Researcher: The site on our target, an integron gene cassette protein, is a hydrophobic patch bordered by charges. How does a helical minibinder cover the patch while satisfying the polar rim?

The target: MGWEYVIGTQEPAVLPDMIQRLAASLTYGSMYSLKQYSEGFILERDDASWPRALEVWLEEASGLEEIADGERYIYCLFHIAGEEGRVWRQQLEGVTSQFPEIFEWFEL

The starting binder, 64 residues long: NNETEEEKEARKQKIESLIVKIKLLIPSLIEAIKNGDSEETIESYAFMIYLLLIILVVTIKQGQ

Structure prediction before any mutation:
């Protein structure tokens, strides 16, 4: 399982609504809490030693091969592996795959 | 505004394509509701229409 994924689009105006949709799609145990910000969200673990489990952010590309400089996209960073990480990845990828004419899912 | 004739025609074609897609999805949403399909299925149709409407409004505004 890779650590970094991208949701790309030719329609950047829909990215904020897509981020909200992704946050709503996640299921997680009671040891996690979802922290929402203006341009993304973090799924945090109660354990203070490694609090960030998943980060999803609206980003602007600079120096990436796959995305032209200045283009907006959704960045997903998975800090944990194993079954929970796979389930969250499948949930985010699953939502993205429902709208293939608008969004593209790929690993960095 | 600053559009070339090619860009105006491309934007018009995009607007027409978006309208066609929205019109095709509306019966699908209605049928899903009538058939008692899952909330996830109904919400997916509704969300697609919503995103296409956002794209449509933005595309129209690009020519103003």
């Amino acid at each position: 399982m890779g650590w970094e994924y991208v949701i790309g689009t030719q329609e950047p105006a829909v990215l904020p609504d897509m981020i909200q949709r992704l946050a709503a799609s996640l299921t997680y145990g009671s040891m996690y809490s979802l922290k929402q910000y203006s341009e993304g969200f973090i799924l945090e673990r109660d354990d203070a030693s490694w609090p960030r489990a998943l980060e999803v952010w609206l980003e602007e590309a600079s120096g990436l091969e796959e995305i032209a400089d200045g283009e907006r996209y959704i960045y997903c960073l998975f800090h944990i592996a194993g079954e929970e990480g796979r389930v969250w990845r499948q949930q985010l990828e699953g939502v993205t795959s429902q709208f293939p004419e608008i969004f593209e899912w790929f690993e960095l | 505004n600053n559009e070339t004739e090619e860009e105006k025609e491309a934007r018009k074609q995009k607007i027409e394509s978006l309208i066609v897609k929205i019109k095709l999805l509306i019966p699908s949403l209605i049928e899903a509701i009538k058939n008692g399909d899952s909330e996830e299925t109904i919400e997916s149709y509704a969300f697609m229409i919503y995103l296409l409407l956002i794209i449509l409004v933005v595309t129209i505004k690009q020519g103003q």

Modeller: Every structure here, and every gain, loss or lack of change, comes from computation rather than measurement. The binder's second helix lays F47, M48, L51, I54 and I55 across the target's A13, V14, M18, F99, I102 and F103. At the rim, binder Y50 hydrogen-bonds to target D17, and binder S44 to target R21 and Q98. From the binder's first helix, K14 and K21 form salt bridges with target E11 and E101, respectively.

Researcher: Taking the starting binder as the parent sequence, what does K14Q/L51F do?

Modeller: Predicted binding is greatly reduced. Glutamine lacks the charge that pairs with target E11, and phenylalanine may crowd leucine's place against target V14, I102 and F103. The mutant has no reliable pose, so both explanations are inferences.

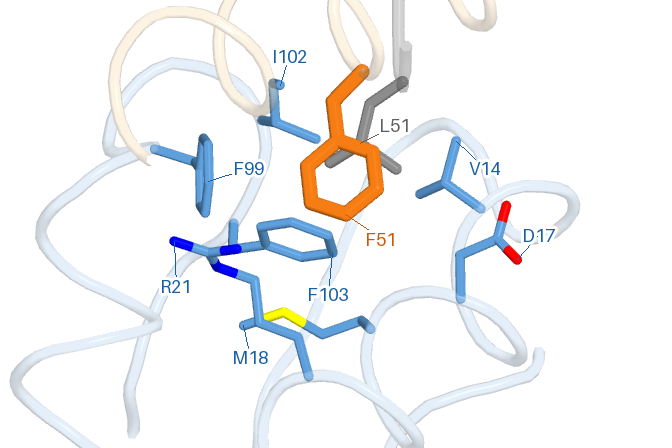
L51F near target V14, I102 and F103, with the old side chain gray, the new one orange and target residues blue. Dashes in these pictures mark polar contacts in a single prediction; a bond that most other predictions lack is treated as absent in the text.

Researcher: And K14R/S44Q?

Modeller: Predicted affinity decreases sharply. Arginine keeps the charge but makes no lasting target contact, and Q44 rests on target Q98 without serine's hydrogen bonds. The binder moves, its K21 taking over target E11 and its Y50 losing target D17.

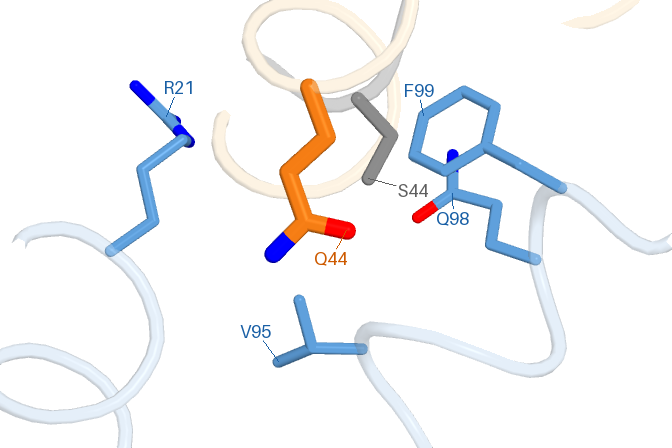
S44Q with target R21, Q98 and F99.

Researcher: What about M48F/Y50K, both on the second helix?

Modeller: The pair is predicted to diminish binding severely. In a shifted pose, F48 touches target R21, F99, I102 and F103, but K50 has no stable partner. Although lysine could pair with target D17, it replaces neither tyrosine's hydrogen bond nor its packing there.

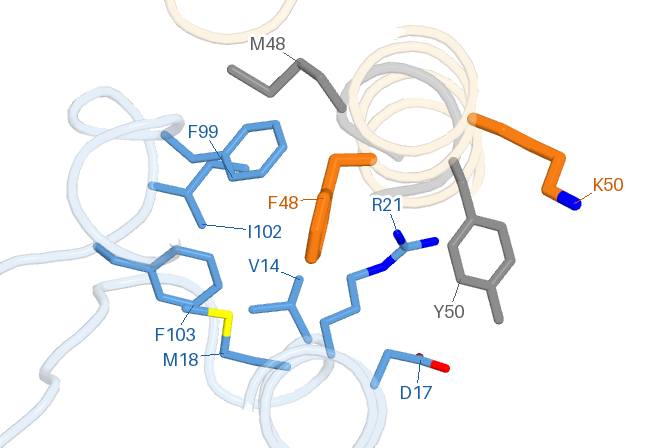
M48F/Y50K with target D17, R21, F99, I102 and F103.

Researcher: How does L52F/I55T fare?

Modeller: It is computed to be highly unfavorable, and its pose is uncertain. Binder L52 only grazes target I102, whereas I55 packs against target E11, V14 and I102. Smaller, polar threonine plausibly weakens that packing.

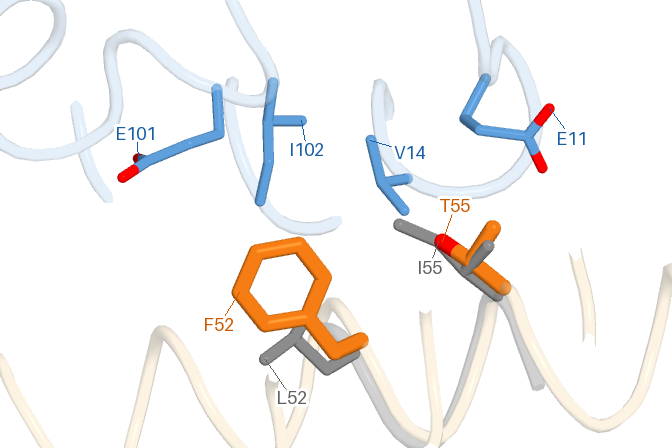
L52F/I55T with target E11, V14 and I102.

Researcher: Suppose we take K14N/S44E.

Modeller: Predicted binding is much reduced. N14 gives up the salt bridge to target E11. E44 might seem a match for target R21, yet it only lies against target Q98. The binder slips, pulling its F47 off target M18 and F99.

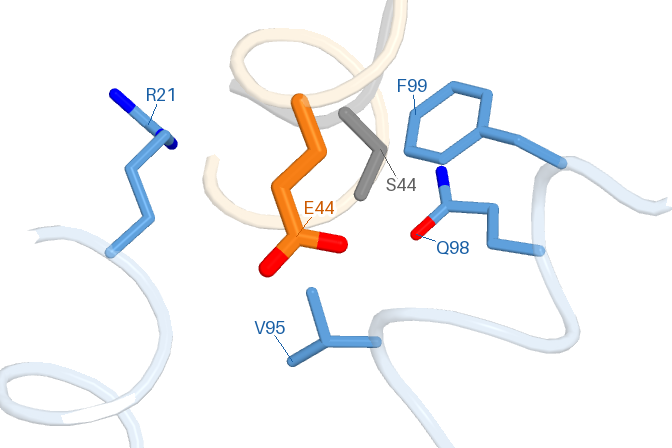
S44E with target R21, Q98 and F99.

Researcher: What happens with F47Q/L51M?

Modeller: Predicted affinity decreases steeply, and no convincing pose emerges. In the parent sequence, F47 spans target D17, M18, R21 and F99, with L51 on the neighboring hydrophobic surface. A polar amide and a flexible methionine probably fill this space less well.

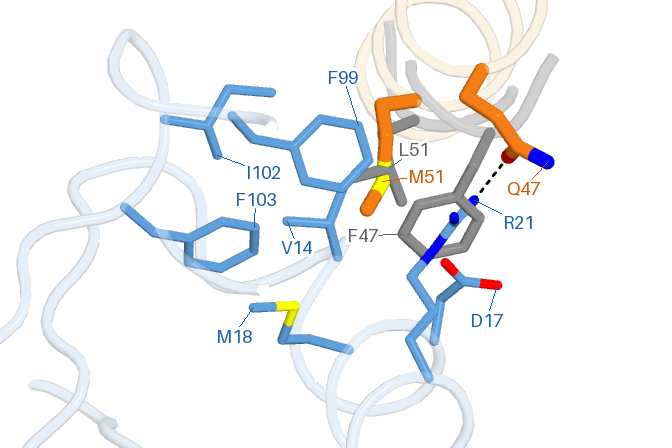
F47Q/L51M with target V14, M18, F99 and F103.

Researcher: And K21H/F47E, one mutation on each helix?

Modeller: This mutant is computed to be strongly unfavorable. E47 merely brushes target R21, so the opposite charge appears a poor substitute for the ring's packing. The binder rearranges, with H21 contacting target Q10 and E11 in place of lysine's bridge to target E101.

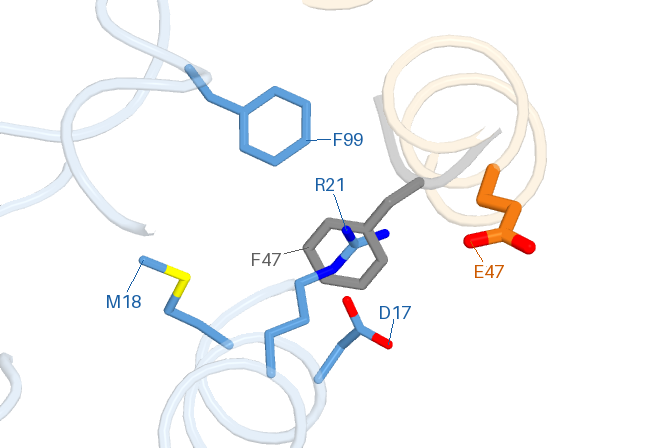
F47E with target D17, M18, R21 and F99.

Researcher: What is the prediction for K21N/I55L?

Modeller: A large decrease in predicted affinity, with no dependable pose. Asparagine cannot form a salt bridge with target E101, and leucine branches differently from isoleucine, which may alter the fit against target V14. Either could be responsible.

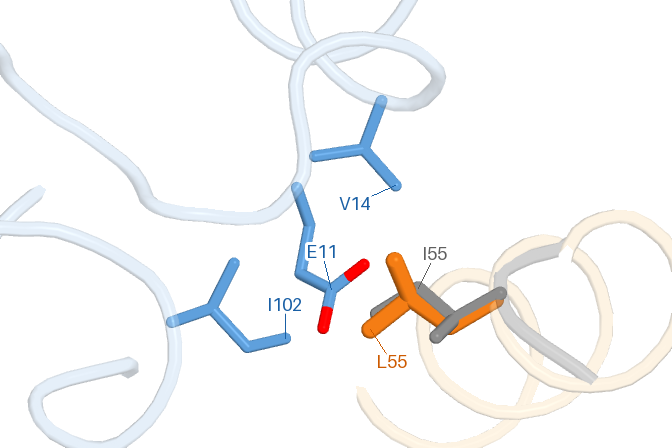
I55L laid onto the parent's pose, with target E11, V14 and I102.

Researcher: How about E43Y/I55R?

Modeller: It is predicted to diminish binding drastically. Binder E43 has only a glancing contact with target R21 to lose, while arginine at 55 would bring charge up against target V14 and I102. That seems the likelier problem, though the pose is too uncertain to tell.

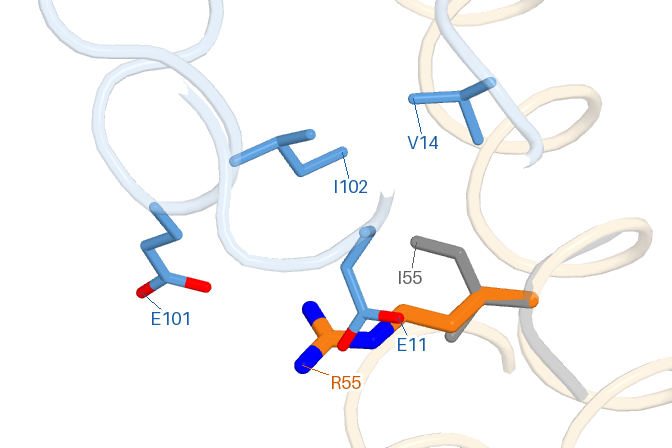
I55R laid onto the parent's pose, with target E11, V14 and I102.

Researcher: What does K14A/K21R give?

Modeller: Predicted binding is heavily reduced. A14 has no steady partner, and binder R21 leans on target E11 while hydrogen-bonding to the backbone of target E101. The original lysine bridges are gone, and the displaced binder also loses F47's packing on target M18 and F99.

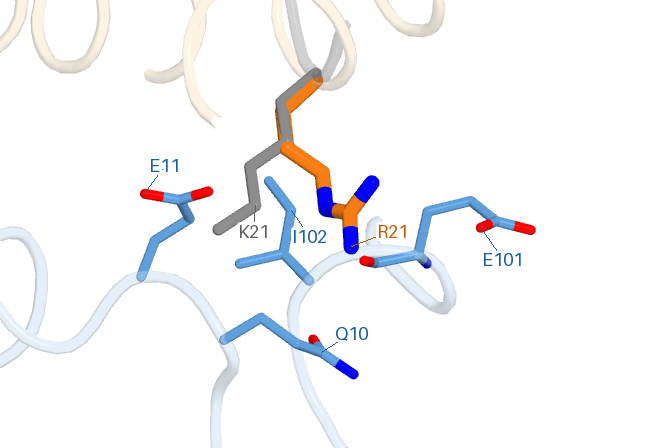
K21R with target Q10, E11 and E101, the old binder laid onto the new pose.

Researcher: And the adjacent mutations E43D/S44N?

Modeller: Predicted binding is improved. D43 forms a salt bridge with target R21, which glutamate hardly reaches, and N44 keeps the hydrogen bond to that arginine while dropping the one to target Q98. Compact polar groups seem to suit this edge, though the credit belongs to the pair. This mutant becomes the parent sequence.

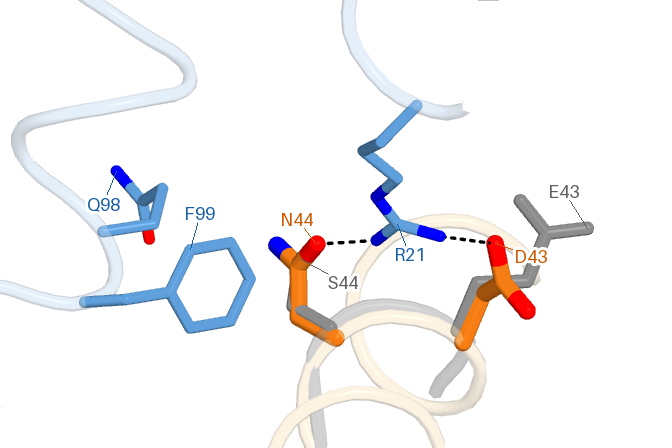
E43D/S44N with target R21, Q98 and F99.

Researcher: From there, what does D43I/L52F do?

Modeller: Predicted binding is essentially unchanged, so the parent sequence stays. I43 loses the bridge to target R21, while F52 packs more fully on target I102. The effects may cancel, or both may be small. This tolerance of F52 points to threonine as the trouble in L52F/I55T.

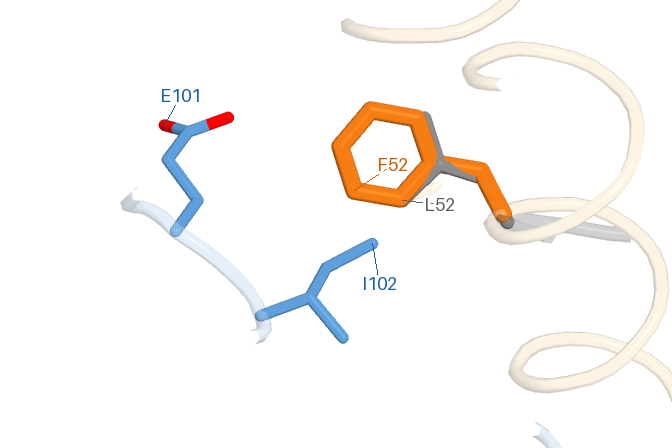
L52F with target E101 and I102.

Researcher: What about L51F/V58I?

Modeller: The combination is computed to be very unfavorable and yields no trustworthy pose. Binder V58 only skims target A13, while L51 sits centrally on target V14, I102 and F103. Both mutants containing F51 fare poorly, suggesting limited room there, though neither isolates it.

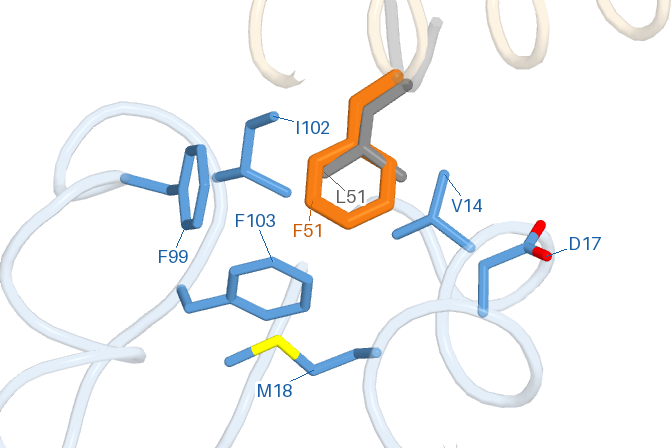
L51F with target V14, I102 and F103.

Researcher: And K14R/F47Q?

Modeller: Predicted affinity decreases greatly. Binder R14 scarcely reaches target E11, and Q47 trades the ring's broad packing for a faint contact with target R21. As the binder shifts, its D43 and N44 release that arginine, and its Y50 loses the hydrogen bond to target D17.

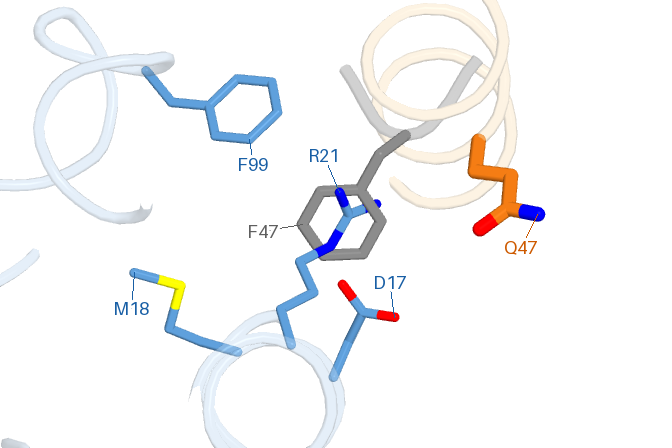
F47Q with target D17, M18, R21 and F99.

Researcher: How does F47I/M48K compare?

Modeller: Predicted binding is sharply reduced. I47 retains target R21 and F99 but loses D17, while K48 retains target F99 but loses I102. The bonds from binder D43 and N44 to target R21 also disappear. A smaller hydrophobe beside a charge apparently covers the patch poorly.

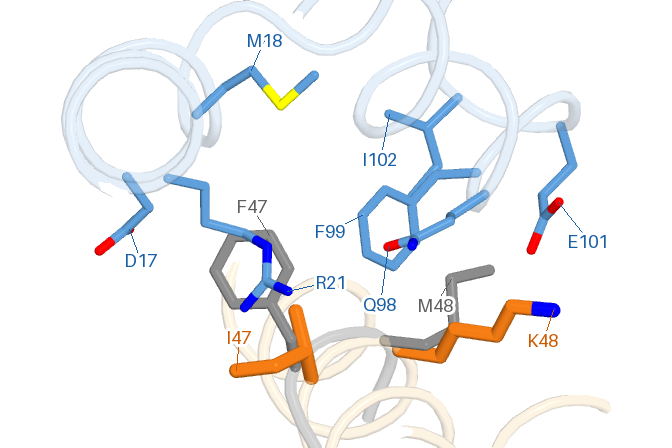
F47I/M48K with target D17, R21, F99 and I102.

Researcher: What comes of L25A/M48F?

Modeller: It is predicted to boost binding, and it becomes the parent sequence. F48 keeps methionine's contacts with target F99 and I102 and extends to E101, while binder N44 gains packing on target F99. Neither leucine nor alanine at binder position 25 steadily touches the target, so the ring is the likelier cause, although an indirect effect of A25 is possible. That also casts suspicion on K50 in M48F/Y50K.

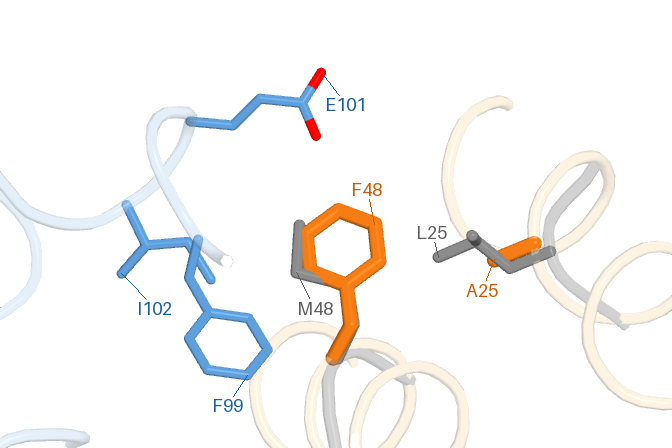
L25A/M48F with target F99, E101 and I102.

Researcher: And V58D/Q62K, toward the binder's C terminus?

Modeller: Predicted affinity holds about level, and the parent sequence is retained. D58 packs on target A13 but brings a like charge near target E11, perhaps offsetting any gain. Like glutamine before it, K62 makes no persistent target contact.

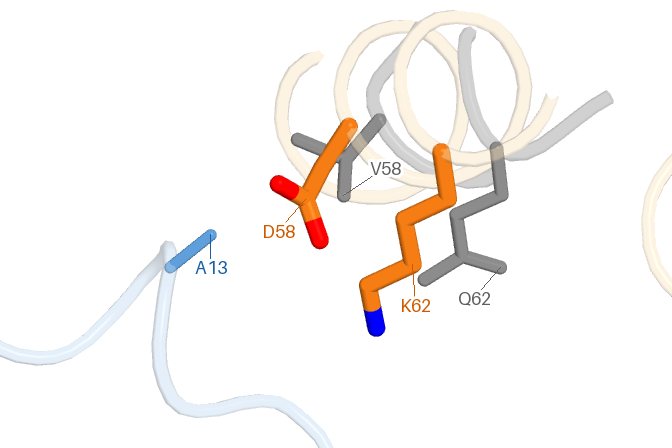
V58D/Q62K with target A13.

Researcher: What does F47L/I55V do?

Modeller: It is predicted to diminish binding greatly, leaving the pose unresolved. Both side chains stay hydrophobic but shrink, presumably leaving gaps where F47 covers target M18 and F99 and where I55 meets target V14.

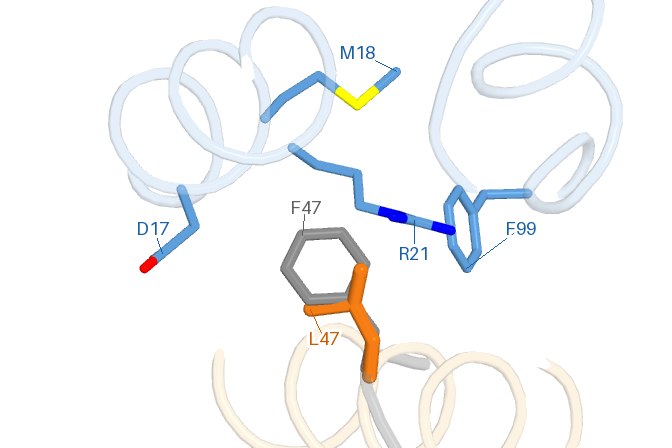
F47L with target D17, M18, R21 and F99.

Researcher: Which design comes out best overall?

Modeller: The one carrying L25A/E43D/S44N/M48F, with a confidently modelled interface and better predicted binding than the start.

Its sequence: NNETEEEKEARKQKIESLIVKIKLAIPSLIEAIKNGDSEETIDNYAFFIYLLLIILVVTIKQGQ

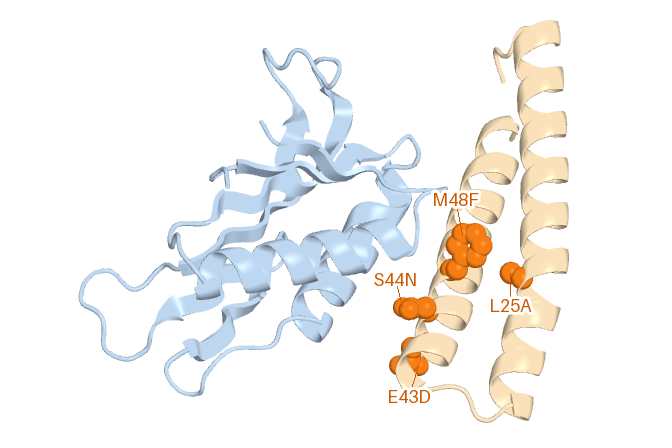
The final complex, with the target pale blue, the binder pale orange and side chains that differ from the start as orange spheres.

Researcher: So what does this target want from a binder?

Modeller: The predictions favor a closely fitted hydrophobic face on the binder's second helix: phenylalanines at 47 and 48 over target F99 and its neighbors, L51 against target V14, I102 and F103, and I54 and I55 beside target V14.

At the rim, they favor binder K14 paired with target E11, binder Y50 hydrogen-bonded to target D17, and compact polar residues at 43 and 44 near target R21. D43's salt bridge is not a firm feature of the final interface, and neither is that of binder K21, although every mutant replacing that lysine has much weaker predicted binding. Binder positions 52, 58 and 62 appear more tolerant.

The predictions argue against charged or polar residues in the hydrophobic face, smaller ones at 47 or 55, a ring at 51, longer polar ones at 44, and even arginine in place of K14. Because the mutations come in pairs, each single-position preference remains an inference.